# Editing a minibinder against methylated-DNA--protein-cysteine methyltransferase

The binder covers a patch of helices and loops where arginines, a lysine and a tyrosine stand among small alanines and glycines. This surface belongs to methylated-DNA--protein-cysteine methyltransferase, a DNA repair protein, here from perching birds (Passeriformes).

Target sequence: MGFDKDFEKQVVLLSPLGRMEISGCDKGVHEIKLPKPSVCEGAEELPEPLQQCTAWLRAYFCEPASTGTLPLSALSLCLADSFTRQVLWTLLNDVKFGEAVSYKQLADLAGNGRAARAVGGAMRSNPIPIIIPCHRVIRSSGDSGNYGGGQPMKEWLLCHERLQKEKLAQGGRC

Starting binder sequence: SLEAKFEEYYDLAEKRIKKGIIKTEDDLFDFLEYMDDKVYAYAKKNSSESIEYYDTMFDYVQKKMYEALDEYIRENQ

Folding the sequences together gives this model.
Amino acid sequence: MGFDKDFEKQVVLLSPLGRMEISGCDKGVHEIKLPKPSVCEGAEELPEPLQQCTAWLRAYFCEPASTGTLPLSALSLCLADSFTRQVLWTLLNDVKFGEAVSYKQLADLAGNGRAARAVGGAMRSNPIPIIIPCHRVIRSSGDSGNYGGGQPMKEWLLCHERLQKEKLAQGGRC
Amino acid sequence: SLEAKFEEYYDLAEKRIKKGIIKTEDDLFDFLEYMDDKVYAYAKKNSSESIEYYDTMFDYVQKKMYEALDEYIRENQ
Repeated sequence: MGFDKDFEKQVVLLSPLGRMEISGCDKGVHEIKLPKPSVCEGAEELPEPLQQCTAWLRAYFCEPASTGTLPLSALSLCLADSFTRQVLWTLLNDVKFGEAVSYKQLADLAGNGRAARAVGGAMRSNPIPIIIPCHRVIRSSGDSGNYGGGQPMKEWLLCHERLQKEKLAQGGRC
Repeated sequence: SLEAKFEEYYDLAEKRIKKGIIKTEDDLFDFLEYMDDKVYAYAKKNSSESIEYYDTMFDYVQKKMYEALDEYIRENQ
């Protein structure tokens, strides 16, 4: 299923990572662009999938315990080939907040444990970072590896999840 | 060239397998992800070849590296 850019709407979400640009239509979320220097604009009336997405992202940063109930079936993985889509859906469904997997483990879960190129390509082409948690995919050595928003952002996301998970185990707050 | 870059990494992987530095599928997978990062960046800057050509070359080299690893593991069980 493709999406129609002529009906696409955008919203800016302010986050600890900076301004995040979210785009989508009535059929689902199309893309999240990680922060870059930009001019701030006001919000517009939003389709329901964008409202759900912004609520999810706000909770992710501030109250992670509440993010586990967001129905993500409305996400659109346009332009992804069959295996890329399989990798991204596997990552979304099987690698939870505060967890990490190796690239090899992800390949195994997606059904082809020797497909290093294809997994690397899938990580580069993830249109909806954070919600589809490519930041949780690291090297078996423990090295965080590359990330579309840069390695410091990936490490921040991993650290955020670890600290929030520790706070939840101790009853902490965002 | 792109071909020369892939040959460079293949030679390196083969040497590391023979020396026992790359000895598990996890080791080789990590090496392949590292190779992907470096050669993809090189190809974007220095090559007009299609992504399909990159994928074809990578897949060939990946297959050869797994064959070398499988042989090493079998011989050193």

The binder has 77 residues and meets the target through helices 2 and 3. Every residue numbered above 100 here is the target's, and the rest are the binder's. All structures and outcomes come from computer prediction, and none is measured in an experiment. Each variant is built on and compared with the reference, the best design up to that point.

## Helix 2 and the acidic contacts

Variant 1 carries D27E, at a helix 2 position with no lasting target contact. Does it make a better, worse or equivalent binder?

Prediction: a worse binder, so the starting design remains the reference. E27 only grazes S140, but nearby contacts shift. D37 trades its salt bridge with R139 for one with R124, Y34 leaves R139, and D30 loses a hydrogen bond to the S141 backbone. New contacts from D26 to K104 and D36 to R117 apparently do not compensate.

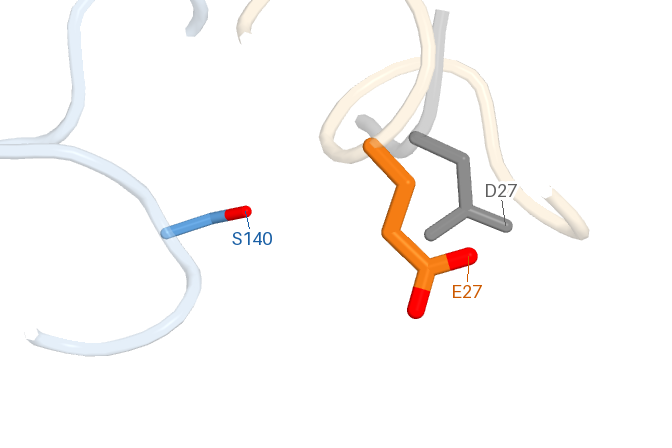
D27E beside target S140, with the old side chain in gray, the new one in orange and the target in blue. Only one of the repeated predictions is pictured each time, with dashes for its possible hydrogen bonds; the discussion ignores those that don't recur across predictions.

Variant 2 carries D36F, replacing a helix 2 aspartate that forms a salt bridge with R124. Does the binder become less sticky toward the target?

Prediction: no, it is modelled as about equally sticky, and the edit is not kept. F36 lies against R117, G120 and G121. Glycines leave room for a ring to approach the target helix, and this packing may roughly repay the lost salt bridge.

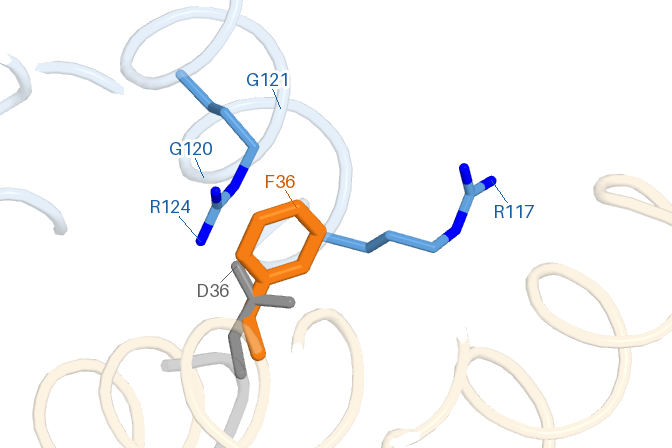
D36F with target R117, G120, G121 and R124.

Variant 3 combines E25Q and D55W. E25 in helix 2 pairs with the charge of R114, while D55 in helix 3 rests against R117 and forms a salt bridge with it. Would these edits make binding worse or better?

Prediction: far worse, and neither is kept. The binder cannot be placed reliably, so its new contacts are unknown. Removing acidic partners from both arginines is a plausible cause, as is the bulk of tryptophan, but the effects cannot be separated.

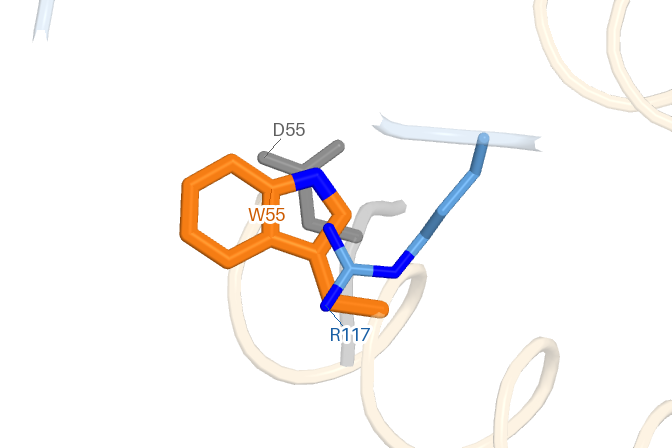
D55W with target R117.

## Around target A116 and R117

Variant 4 combines D36F, S50D and Q62E. D36 pairs with R124, loop residue S50 has no regular target partner, and Q62 in helix 3 hydrogen-bonds to the backbone of R114, A116 and R117. Do these edits disrupt association with the target?

Prediction: no, computed association improves, and all three enter the reference. F36 packs against A116 and R117, while D50 makes no lasting contact. E62 sits against A115 and A116 and keeps the backbone hydrogen bonds to A116 and R117. D30 loses its contacts with R139 and S141.

A carboxylate may suit the backbone NH groups at the start of this target helix. Since D36F alone changes little, the gain probably involves another edit or the combination.

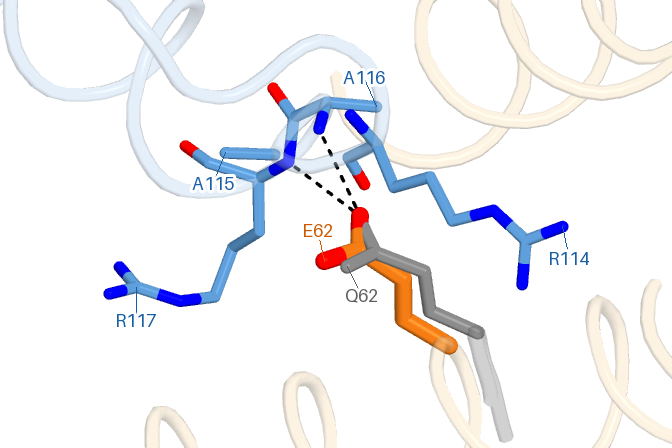
Q62E with target R114, A115, A116 and R117.

Variant 5 pairs Y40N with F58W. Y40 in helix 2 leans on R124, and F58 in helix 3 leans on R117. Is the result a better, worse or equivalent binder?

Prediction: a far worse binder, with no dependable bound arrangement, so the reference stands. Asparagine offers R124 much less surface than an aromatic ring, and tryptophan may crowd R117. Either or both could be responsible.

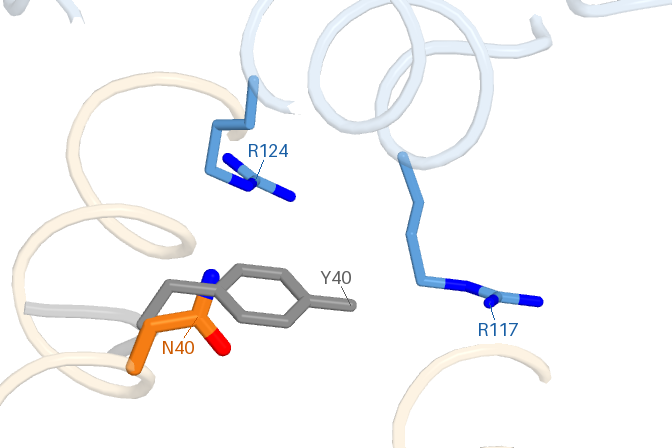
Y40N with target R117 and R124.

Variant 6 carries F29W, E33M and D70H. In helix 2, F29 nestles among Y103, K104, A107 and the stretch from G113 to A116, while E33 touches Y103. D70 in helix 3 forms a salt bridge with R114. Does the binder lose stickiness?

Prediction: yes, it is expected to be far less sticky, and the edits are dropped. W29 keeps the old neighbors, reaches V119 and hydrogen-bonds to the G113 backbone. M33 touches Y103 and A116. However, H70 only brushes R114, and E62 loses its A115 contact and its hydrogen bond to R117. The missing salt bridge or displacement by the larger ring may outweigh the extra packing, though no edit is isolated.

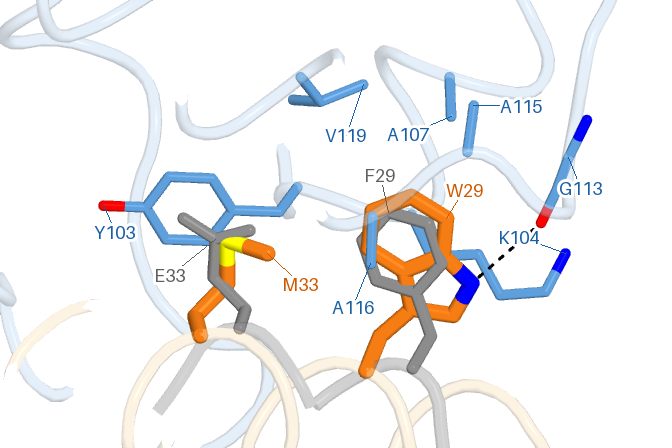
F29W and E33M with target Y103, K104, A107, G113, A115, A116 and V119.

## The binder's loop and the interface rim

Variant 7 carries S48Y in the loop between helices 2 and 3, where the serine has no consistent target contact. Would this make the design worse at binding or better?

Prediction: better, and S48Y joins the reference. Y48 also lacks a consistent target contact in this variant, so the contacts do not explain the gain.

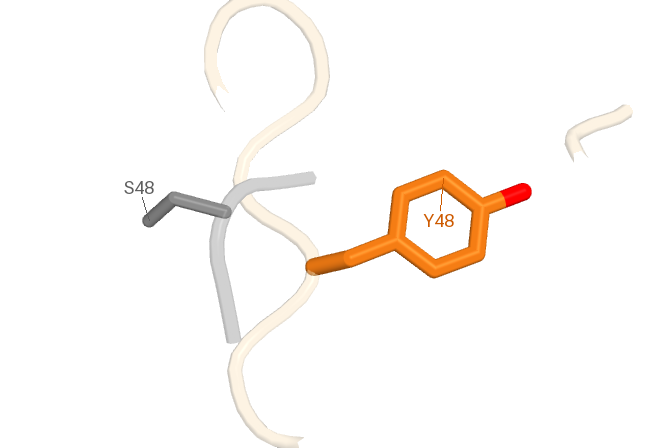
S48Y, with no target residue near enough to be drawn.

Variant 8 carries I51E, early in helix 3, where the isoleucine makes no lasting target contact. Does the edit disrupt association?

Prediction: yes, modelled association is severely disrupted, and I51 stays. E51 finds no stable target partner, and a salt bridge between E33 and R139 disappears. The contacts say little about so large a drop. One possibility is that a charge in place of a hydrophobic side chain disturbs the binder's own packing.

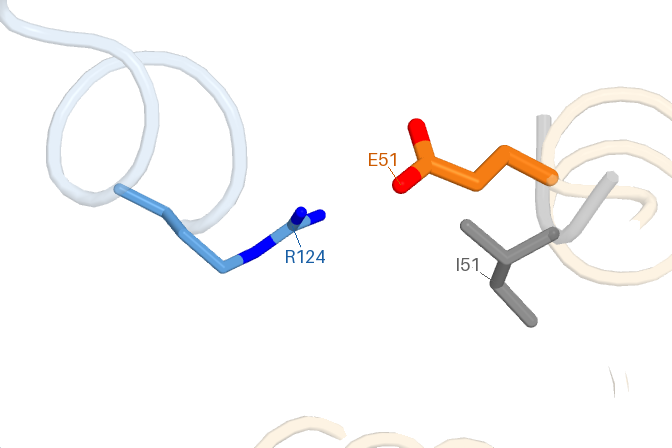
I51E with target R124.

Variant 9 combines D30A and Y53E. D30 in helix 2 hydrogen-bonds to S140, while Y53 in helix 3 has no regular target partner. Is this binder better, worse or equivalent?

Prediction: better, and both edits are carried forward. A30 just grazes S140, and E53 makes no lasting contact. F36 gains packing against G120 and G121, while the contacts of F29 with R114, E33 with R139 and D37 with N146 are lost. Helix 2 may settle more favorably against the glycines, but neither edit can take the credit alone.

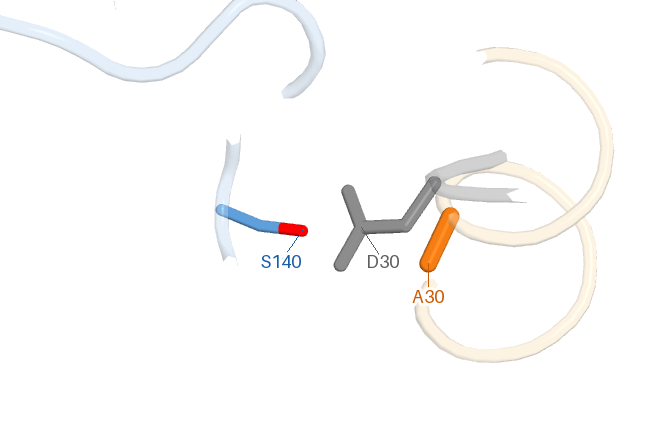
D30A with target S140.

## Facing target R114, R117 and S140

Variant 10 carries E25Y and D55N. E25 lies against R114 and D55 against R117, each forming a salt bridge. Does the binder become less sticky?

Prediction: yes, far less sticky in the model, and the reference is unchanged. No reliable placement emerges. As in variant 3, both acids are gone, but here position 55 keeps about the same size. Lost charge pairing therefore looks like the shared cause, though the part played by each position is unknown.

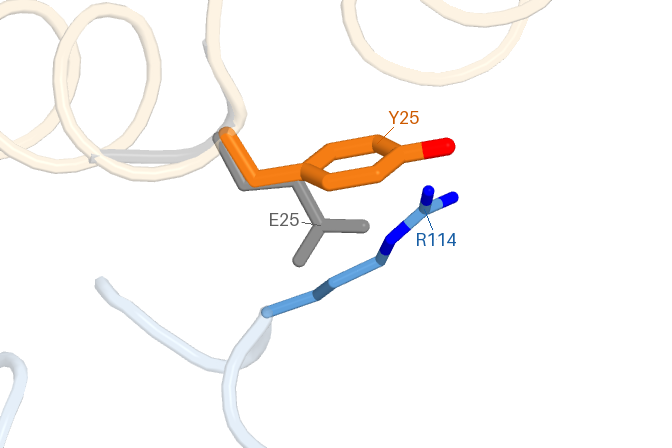
E25Y with target R114, the variant laid onto the earlier design's pose.

Variant 11 carries A30R, replacing the helix 2 alanine that grazes S140. Would binding be worse or better?

Prediction: neither, to any clear degree, so A30 stays. R30 packs against S140 without evident benefit. That such different side chains fare alike suggests an edge position with room to spare.

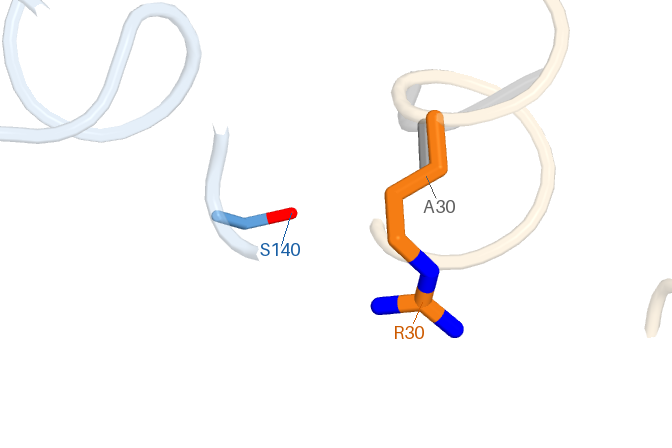
A30R with target S140.

Variant 12 carries F58L, replacing the helix 3 ring that rests on R117. Does it disrupt association?

Prediction: yes, computed association weakens, and F58 is retained. L58 still touches R117, but F36 moves from G120 and G121 toward A116, and Y40 leaves R117 while gaining a hydrogen bond to R124. Phenylalanine may have the size and flat shape to fit the arginine and position the neighboring rings. This would also fit variant 5, where tryptophan accompanies another edit.

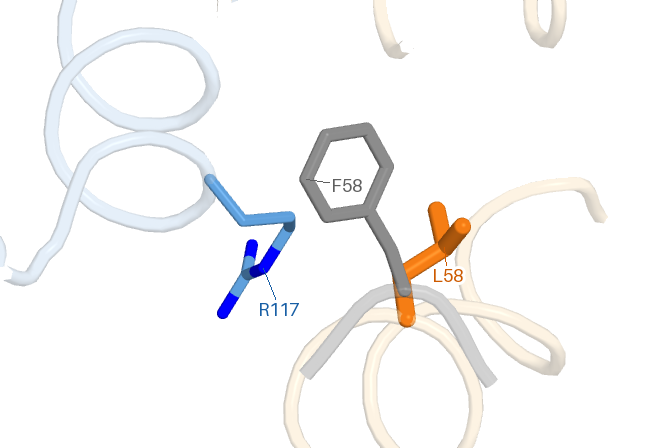
F58L with target R117.

Variant 13 carries D55P, at the helix 3 aspartate that both touches R117 and pairs with its charge. Is the binder better, worse or equivalent?

Prediction: far worse, so D55 remains. P55 still touches R117 but cannot form the salt bridge. F36 also loses G121, and Y40 loses R117. Lost charge probably contributes, although proline may distort the helix as well.

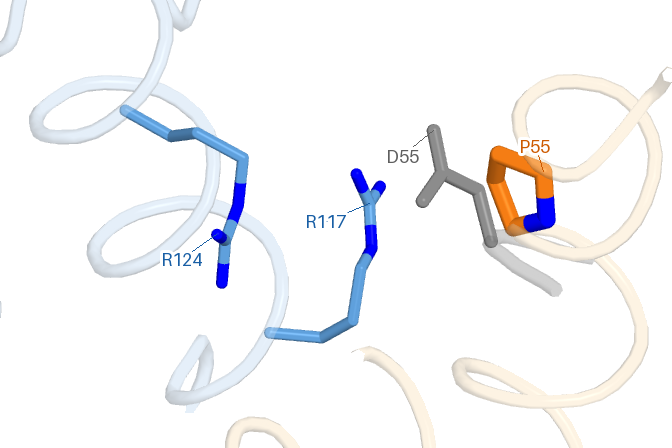
D55P with target R117 and R124.

Variant 14 combines E25P, I51T and Y66L. E25 forms a salt bridge with R114, I51 now brushes R124, and Y66 in helix 3 lies against R114. Is this variant less sticky toward the target?

Prediction: yes, it is expected to be far less sticky, and none of the edits is kept. Its position on the target is uncertain. Taking both an acid and a ring away from R114 may be the cause, but the proline itself or the change at I51 could also matter.

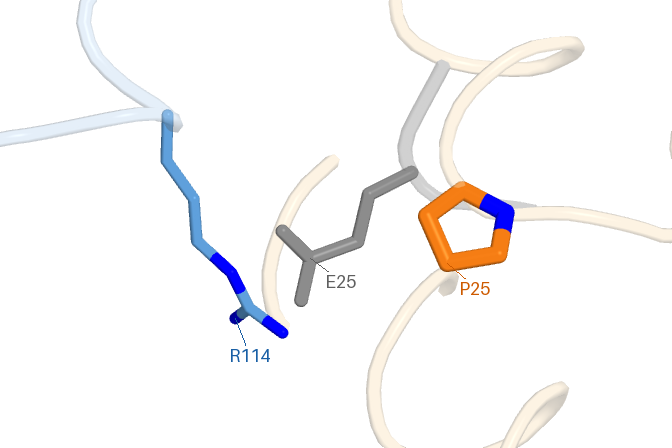
E25P with target R114, the variant laid onto the earlier design's pose.

Variant 15 carries Y66E alone, exchanging the ring against R114 for an acid. Would it make binding worse or better?

Prediction: far worse, with no trustworthy bound structure, and Y66 stays. R114 already has acidic partners in E25 and D70, so another charge probably cannot replace the broad packing surface of tyrosine.

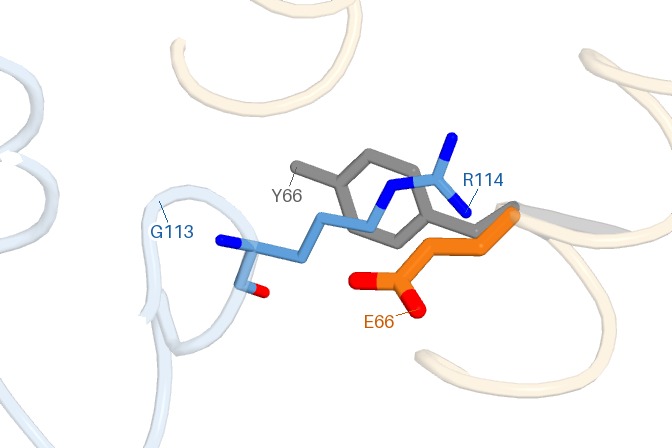
Y66E with target G113 and R114, the variant laid onto the earlier design's pose.

## The whole interface

The best design overall is variant 9, which is predicted to bind far better than the start. It carries D30A, D36F, S48Y, S50D, Y53E and Q62E. Its interface is modelled with confidence, and in this structure Y48 does reach R124, a possible clue to the benefit of S48Y.

Final binder sequence: SLEAKFEEYYDLAEKRIKKGIIKTEDDLFAFLEYMFDKVYAYAKKNSYEDIEEYDTMFDYVEKKMYEALDEYIRENQ

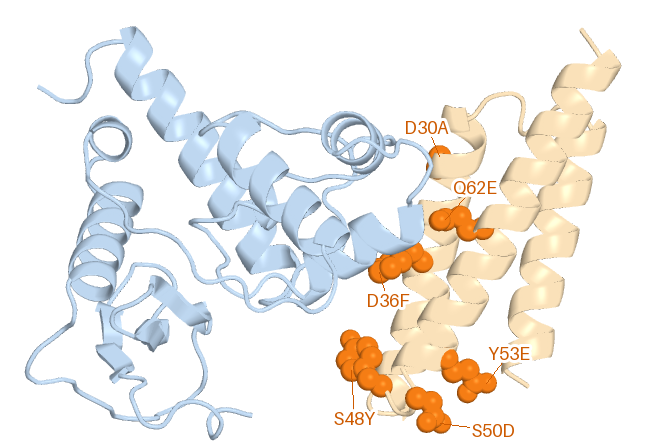
The final complex, with the target in pale blue, the binder in pale orange and side chains that differ from the start as orange spheres.

The predictions favor a binder that gives the target's central arginines both acids and aromatic rings. R114 is met by E25, D70 and Y66. R117 is met by D55 and D59 together with F36, Y40 and F58. Among these rings, single edits most directly support keeping F58 and Y66.

Where the target has small residues, the favored design brings phenylalanines close, with F29 among the alanines beside Y103 and F36 against G120 and G121. Position 62 supplies a hydrogen-bond acceptor for the backbone of A116 and R117. At the rim, D26 pairs with K104 and D37 with R139, tyrosine is favored over serine at 48, and position 30 accepts alanine or arginine.

The predictions disfavor removing the acids at 25 and 55 together, proline at 55 and leucine at 58. Every variant with a new tryptophan also fares far worse, though always alongside other edits. Despite the target's basic surface, acids need careful placement, since glutamate at 27, 51 or 66 lowers predicted binding.